The target is a DUF6924 domain-containing protein from Streptomyces carminius.

Target sequence: MVVRTDFSSEKRWNLLQQVLEPDERHSFTSYVEFVDDPAYRDVAPERFLELVSADGPGAGFLFVADRIALLDDEFPLVVLGLSRYKERGTTFRTCAFEVDAVSGNLSVCHMGFDEFAEAVDPDGVFRGF

Starting binder: SNVDEEKVARISAYTLEEIDNFGIDELKEIIEELQKLAPEVSNNRVLESQVKHTIYKSRKRIKELQ

Structure prediction before any mutation:
Amino acid sequence: MVVRTDFSSEKRWNLLQQVLEPDERHSFTSYVEFVDDPAYRDVAPERFLELVSADGPGAGFLFVADRIALLDDEFPLVVLGLSRYKERGTTFRTCAFEVDAVSGNLSVCHMGFDEFAEAVDPDGVFRGF
Amino acid sequence: SNVDEEKVARISAYTLEEIDNFGIDELKEIIEELQKLAPEVSNNRVLESQVKHTIYKSRKRIKELQ
Repeated sequence: MVVRTDFSSEKRWNLLQQVLEPDERHSFTSYVEFVDDPAYRDVAPERFLELVSADGPGAGFLFVADRIALLDDEFPLVVLGLSRYKERGTTFRTCAFEVDAVSGNLSVCHMGFDEFAEAVDPDGVFRGF
Repeated sequence: SNVDEEKVARISAYTLEEIDNFGIDELKEIIEELQKLAPEVSNNRVLESQVKHTIYKSRKRIKELQ
């Protein structure tokens, strides 16, 4: 899930959705749903620990499209750990280009959240291994 | 790719499982092989990321051994 928390630019939100659209040349990529609900305006990422736990099942992680993510050309999304283990409430950022890899490998439990969090660049953004 | 993807995945997983048992020269050869395989599976973003992760861990292991 990619949850929108910045509503200052519809153009930037639409561009993010285009960047994250399934590429038909990649036969099995598209693991993100978009949540465009003004009720989440300016909600800090850690608040979703309470909101998702109250509302049902999680995927063990969540993407947040905040102001920083939507203003930067690389769309550095917040990745929030939702599981009940050590990674719960921890975050790193990922550029949008790597969302398929992050989402896919976390979903199939091939790599843990910490494998990505340790491999971020000095600015806290995961741009691939 | 079809059968080649399964082989690539097995090579990558085996390298990680046995990473502490390889020497520096073996790890360098493995990295070179995986670097050739990564672009061949680039349409599979999950597998490509797994291969690149294995290269990353192999490089870190080389640094530990030096």

All structures and binding changes here are predicted by computer, not measured.

Problem. Imagine changing the binder's isoleucine 19 to leucine and asparagine 43 to histidine. How does predicted affinity compare with the incumbent, the best design so far?

Solution. It is roughly unchanged, so the starting design stays. Position 19, in helix 1, makes no lasting target contact either way. In a binder loop, Asn43 skims target Arg25 through Phe28, while His43 forms a backbone hydrogen bond with target Ser27. Binder Arg45 gains a salt bridge to target Asp100, but binder Ser49 loses target Ala101.

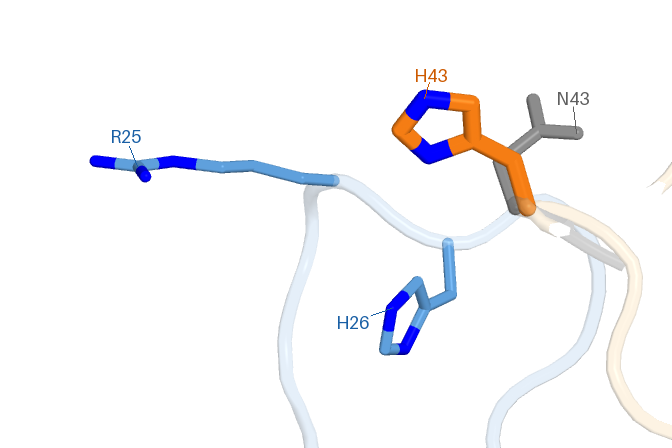
Asparagine 43 to histidine near target Arg25 and His26, with the old side chain gray, the new one orange and target residues blue. Only one of the repeated predictions is pictured each time, with dashes for its possible hydrogen bonds; the discussion ignores those that don't recur across predictions.

Problem. True or false: with serine 49 to asparagine and lysine 52 to glutamine, both in helix 3, predicted binding weakens.

Solution. False; it improves, and this candidate becomes the incumbent. Ser49 rests against target Ala101. Asn49 keeps that contact, reaches target Phe129 and hydrogen-bonds to target Asn105. Position 52 only grazes Phe129 either way. The contacts point to the new amide at 49, but this pairing cannot separate the changes.

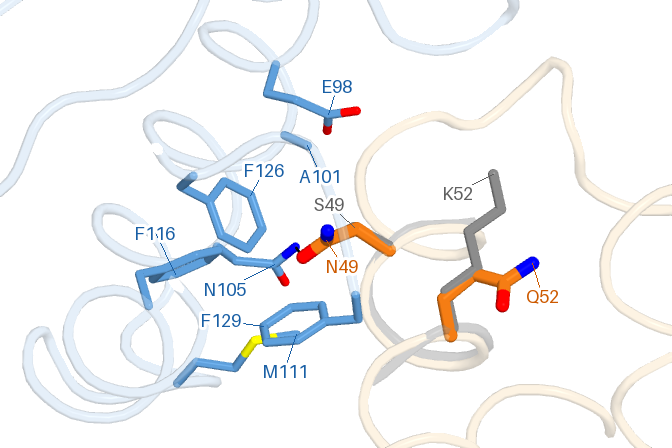
Serine 49 to asparagine and lysine 52 to glutamine, with target Ala101, Asn105 and Phe129.

Problem. Does asparagine 43 to histidine, by itself, make a better predicted binder?

Solution. No, they are on par, and Asn43 stays. In this incumbent it touches target His26 and hydrogen-bonds through its backbone to target Ser27, whereas His43 merely brushes target Phe28. These loop contacts apparently count for little.

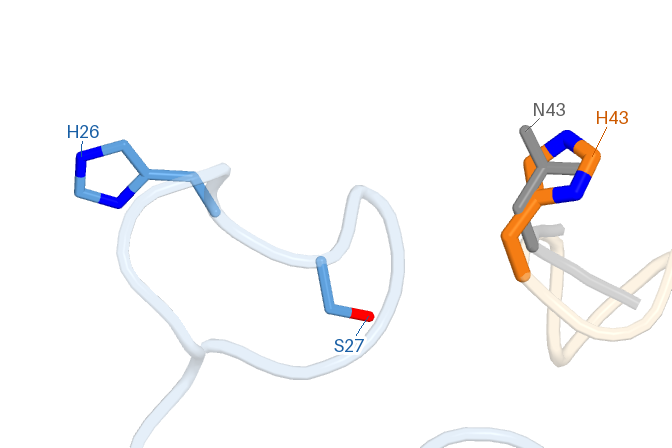
Asparagine 43 to histidine beside target His26 and Ser27.

Problem. Suppose asparagine 49 changes to aspartate. What happens to predicted affinity?

Solution. It falls sharply, and the change is dropped. Asn49 contacts target Ala101, Phe129 and Asn105, but the candidate cannot be placed reliably on the target. Aspartate has asparagine's shape without its hydrogen-bond donor, and its short side chain may trap a negative charge near target Glu98.

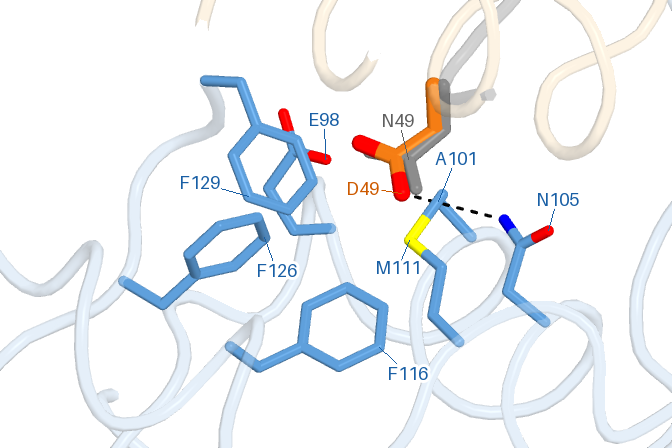
Asparagine 49 to aspartate among target Glu98, Ala101, Asn105 and Phe129.

Problem. True or false: changing asparagine 49 to serine lowers predicted affinity.

Solution. True, so Asn49 stays. Serine loses the hydrogen bond to target Asn105 and only skims target Ala101, Phe129 and their neighbours, probably being too short to fill the site. Binder Arg45 also loses its bond to target Phe97's backbone. Since Gln52 is still present, this isolates a benefit from Asn49.

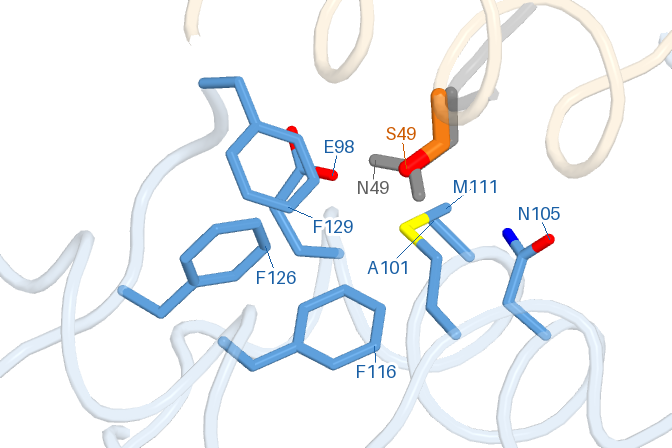
Asparagine 49 to serine, with target Ala101, Asn105 and Phe129.

Problem. Is the version with glutamine 50 to tyrosine expected to bind better than the incumbent?

Solution. Yes, and it takes over. This helix 3 position lies against target His110 and Met111 before and after. Tyrosine gives up glutamine's hydrogen bond to target Asn105, while binder Val46 settles closer to that residue. A broad aromatic ring against histidine and methionine plausibly outweighs the lost bond.

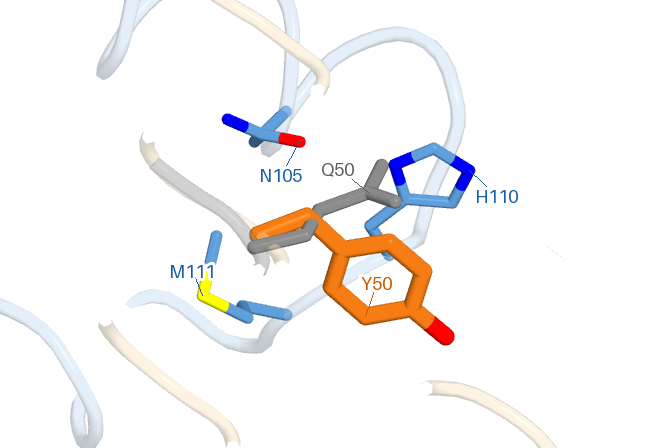
Glutamine 50 to tyrosine beside target Asn105, His110 and Met111.

Problem. Imagine changing asparagine 49 to glutamate. How does modelled affinity compare?

Solution. It is comparable, and Asn49 remains. Glutamate keeps target Ala101 and Phe129, adds target Phe126, and exchanges the bond to target Asn105 for one to Phe129's backbone. It also brings a like charge close to target Glu98. Its greater reach may offset that repulsion in a way aspartate cannot.

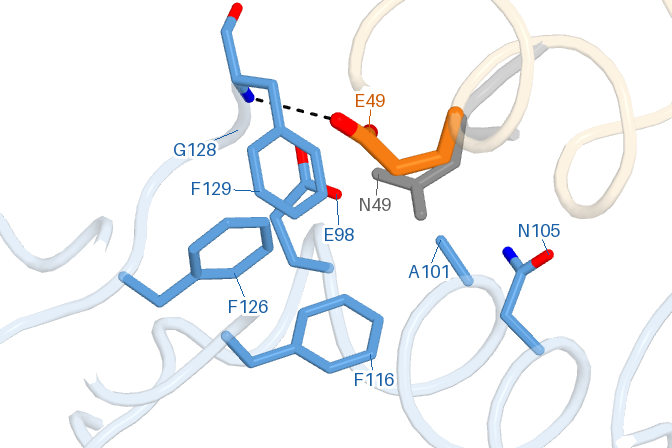
Asparagine 49 to glutamate among target Glu98, Ala101, Phe126 and Phe129.

Problem. True or false: tyrosine 50 to glutamate with histidine 53 to arginine weakens predicted binding.

Solution. True, by a large margin, and neither is kept. Glu50 hydrogen-bonds to target His110 but loses the ring's packing against His110 and Met111. A turn along helix 3, Arg53 retains histidine's contacts with target Met111 and Phe129 and forms a salt bridge with target Glu115. Binder Val46 loses target Gly104 and Asn105. The new polar bonds seem a poor exchange for packing, though neither change can be blamed alone.

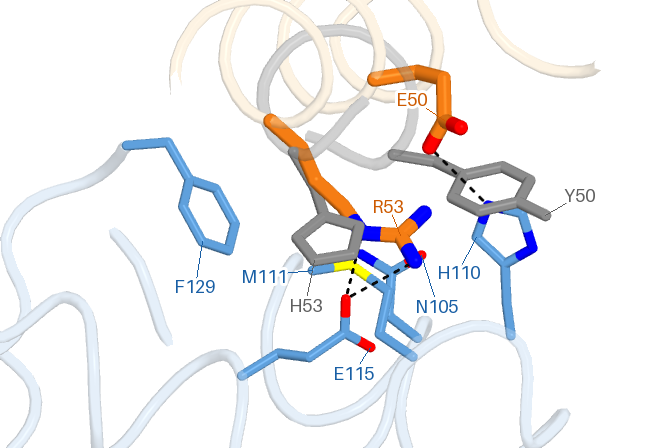
Tyrosine 50 to glutamate and histidine 53 to arginine, with target His110, Met111, Glu115 and Phe129.

Problem. Does arginine 45 to asparagine give a better predicted binder?

Solution. No, a poorer one, so arginine stays. From helix 3, Arg45 lies along target His26 and Phe97, hydrogen-bonds to Phe97's backbone and forms salt bridges with target Glu98 and Asp100. Asn45 reaches only Asp100, with a hydrogen bond. This acidic patch appears to favor length and positive charge.

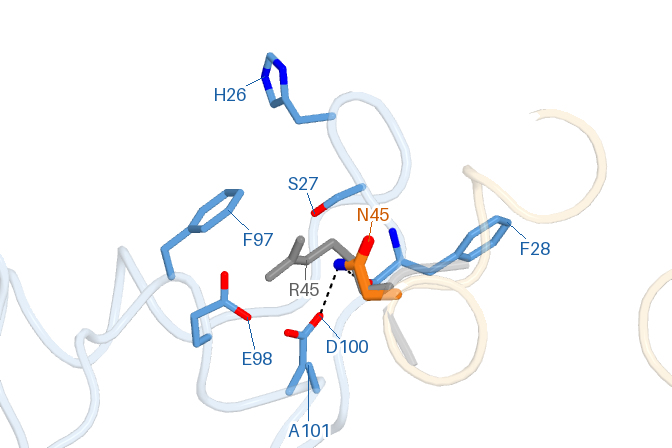
Arginine 45 to asparagine near target His26, Phe97, Glu98 and Asp100.

Problem. Consider tyrosine 50 to histidine. Where does predicted affinity go?

Solution. Far lower, and Tyr50 is retained. No dependable bound arrangement emerges. The smaller, more polar ring may cover target His110 and Met111 poorly, but glutamine is tolerated here, so size and polarity alone do not explain the drop.

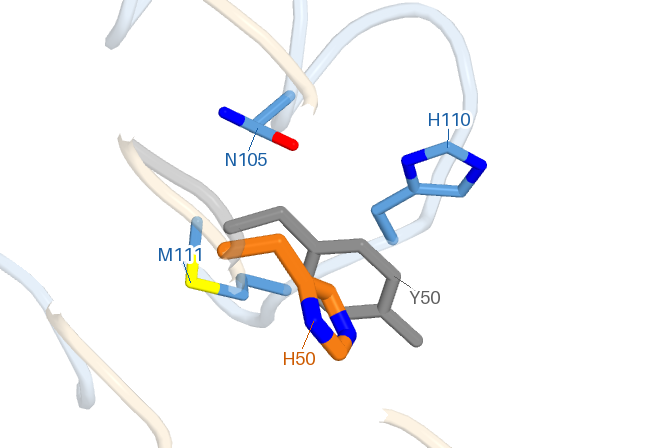
Tyrosine 50 to histidine beside target His110 and Met111.

Problem. True or false: with arginine 45 to glutamate, the binder is predicted to bind less well.

Solution. True, much less well, and the change is discarded. The model cannot settle on a complex. Reversing the charge removes the partner of target Glu98 and Asp100 and would be expected to repel both.

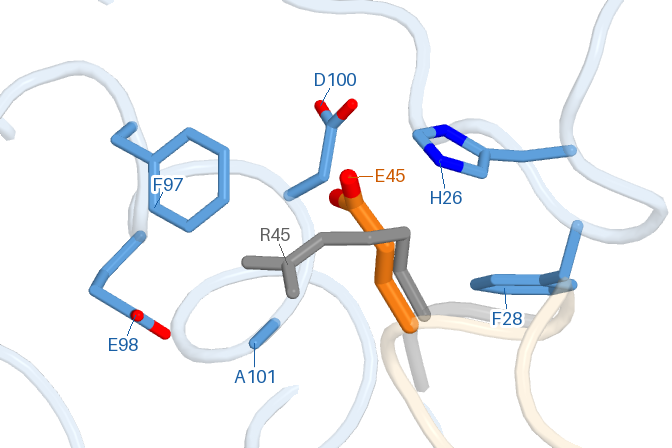
Arginine 45 to glutamate, with target Phe97, Glu98 and Asp100.

Problem. Is the histidine 53 to phenylalanine version a better predicted binder?

Solution. Yes, and it becomes the incumbent. Both rings sit against target Met111, Glu115 and Phe129. With the partners unchanged, the likely advantage is a similarly shaped but nonpolar ring, which suits methionine and phenylalanine and is easier to shield from water.

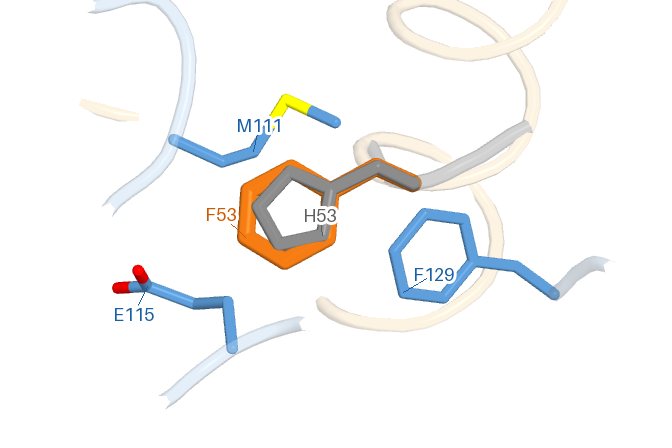
Histidine 53 to phenylalanine against target Met111, Glu115 and Phe129.

Problem. Imagine changing phenylalanine 53 to tryptophan. How does computed affinity compare?

Solution. It is much lower, so Phe53 stays. Tryptophan touches the same target Met111, Glu115 and Phe129, so the contacts do not explain the loss. Its fused rings may be too bulky to sit comfortably.

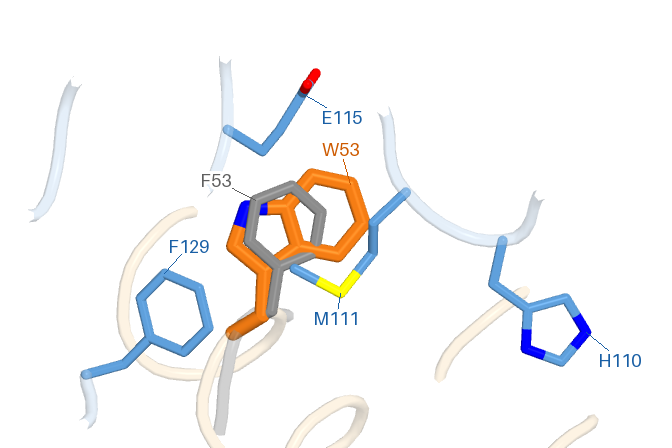
Phenylalanine 53 to tryptophan, with target Met111, Glu115 and Phe129.

Problem. True or false: asparagine 49 to glutamine reduces predicted affinity.

Solution. False; it rises, and Gln49 is carried forward. Glutamine preserves the contacts with target Ala101, Asn105 and Phe129, extends to target Met111, Phe116 and Phe126, and adds hydrogen bonds to target Glu98 and the backbone of Val102. It seems to combine glutamate's reach with asparagine's neutral amide, bonding to Glu98 instead of repelling it.

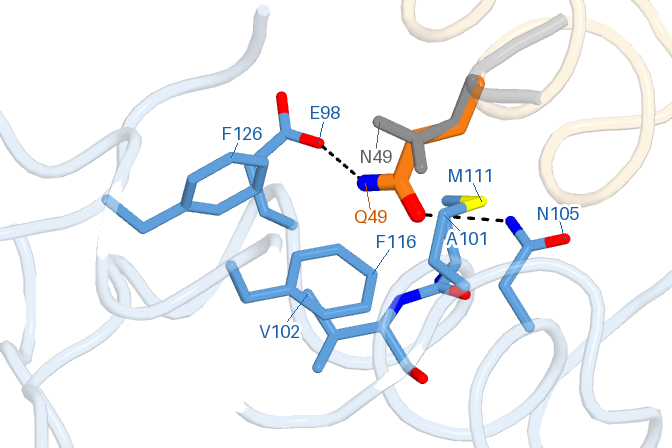
Asparagine 49 to glutamine among target Glu98, Val102, Asn105, Met111, Phe116 and Phe126.

Problem. Does serine 42 to asparagine improve on the incumbent's predicted binding?

Solution. No, the two are level, and Ser42 stays. Either residue in this binder loop only brushes target His26, presumably leaving the side chain little to influence.

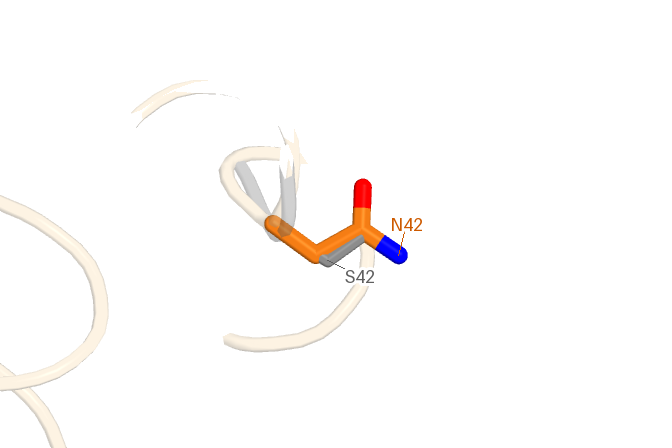
Serine 42 to asparagine, with no target residue close enough to be drawn.

Problem. Suppose glutamine 49 changes to serine and phenylalanine 53 to histidine. What happens to expected affinity?

Solution. It drops steeply, and the incumbent stands. Ser49 loses glutamine's hydrogen bonds and close packing, while His53 keeps the same neighbours with a more polar ring. New contacts from binder Tyr56 to target Ala119 and binder Lys57 to target Glu115 do not compensate. Each change undoes an earlier predicted gain, so both probably contribute.

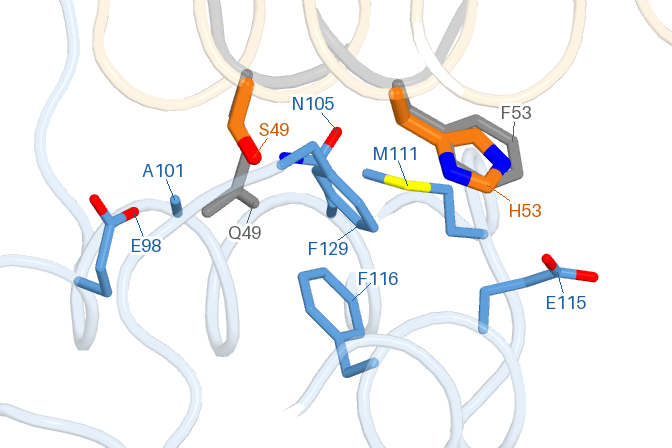
Glutamine 49 to serine and phenylalanine 53 to histidine, with target Glu98, Asn105, Met111 and Phe129.

Problem. True or false: glutamine 52 to arginine makes modelled binding weaker.

Solution. True, and Gln52 stays. Arginine presses against target Phe129, which glutamine only grazes, and binder Lys57 gains a salt bridge with target Glu115. However, binder Arg45 loses its hold on target Asp100 and its bond to target Phe97's backbone. The new contacts may shift the helix at the expense of a more valuable site.

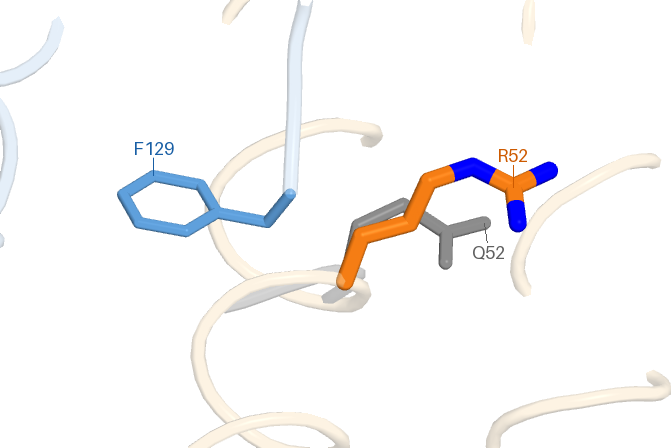
Glutamine 52 to arginine beside target Phe129.

Problem. Is the candidate with arginine 45 to glutamine predicted to be the better binder?

Solution. No, it is poorer and is set aside. Gln45 hydrogen-bonds to target His26 and keeps the bond to target Phe97's backbone, but loses the salt bridge with target Asp100. Binder Gln49 also loses its bonds to target Glu98 and Val102. As with asparagine, a neutral amide seems unable to replace the charge.

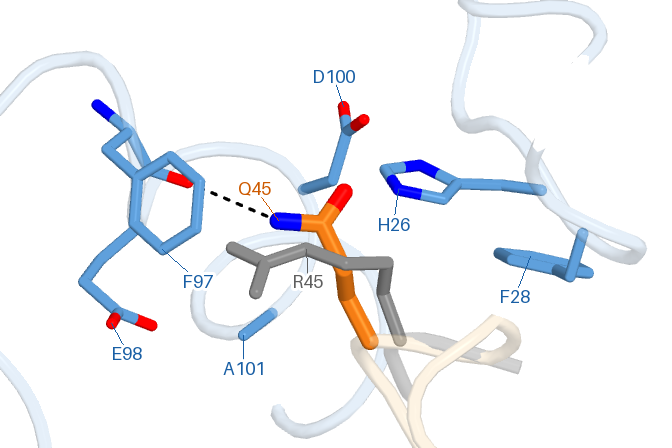
Arginine 45 to glutamine near target His26, Phe97 and Asp100.

Problem. Imagine changing phenylalanine 53 to isoleucine. How does predicted affinity compare?

Solution. It is far lower, and phenylalanine is kept. The candidate has no convincing modelled fit to the target. Isoleucine is also nonpolar, but its shorter, branched shape probably cannot reproduce a flat ring's fit against target Met111 and Phe129.

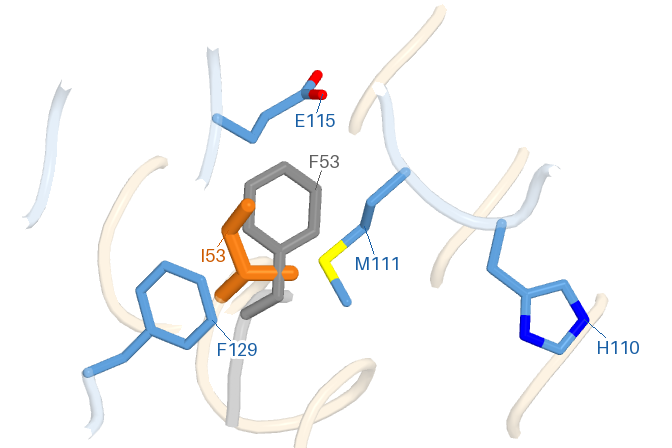
Phenylalanine 53 to isoleucine, with target Met111, Glu115 and Phe129.

The best design overall carries serine 49 to glutamine, glutamine 50 to tyrosine, lysine 52 to glutamine and histidine 53 to phenylalanine. It is predicted to bind far better than the starting design, with a confidently modelled interface.

Final binder: SNVDEEKVARISAYTLEEIDNFGIDELKEIIEELQKLAPEVSNNRVLEQYVQFTIYKSRKRIKELQ

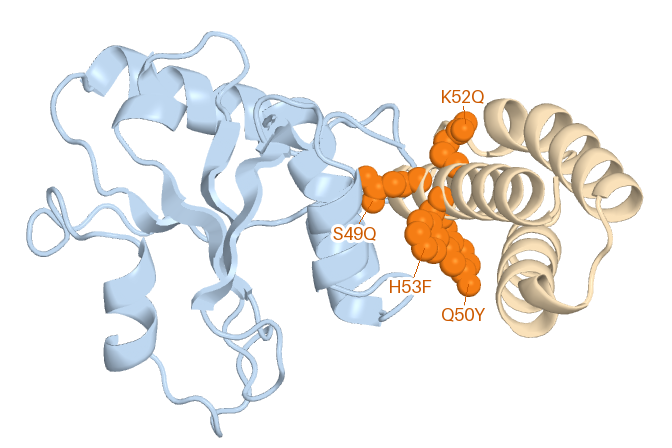
The final complex, with the target pale blue, the binder pale orange and side chains that differ from the start as orange spheres.

The predictions favor an interface carried by one face of the binder's helix 3. Position 45 needs arginine's long, positive side chain at the acidic patch of target Glu98 and Asp100. Val46, never varied, sits against target Phe28, Gly104 and Asn105. Position 49 does best with glutamine, which reaches among target Met111, Phe116, Phe126 and Phe129 while making hydrogen bonds. Tyrosine suits position 50, over target His110 and Met111, and phenylalanine suits position 53, against Met111 and Phe129. The changes tried at 19, 42 and 43 make little difference.

The predictions argue against a neutral amide or, especially, an acid at 45, serine or aspartate at 49, histidine at 50 and arginine at 52. At 53, they disfavor a bulkier ring, a polar ring or a branched side chain. Throughout, they favor a close fit of shape and charge over simply adding polar bonds.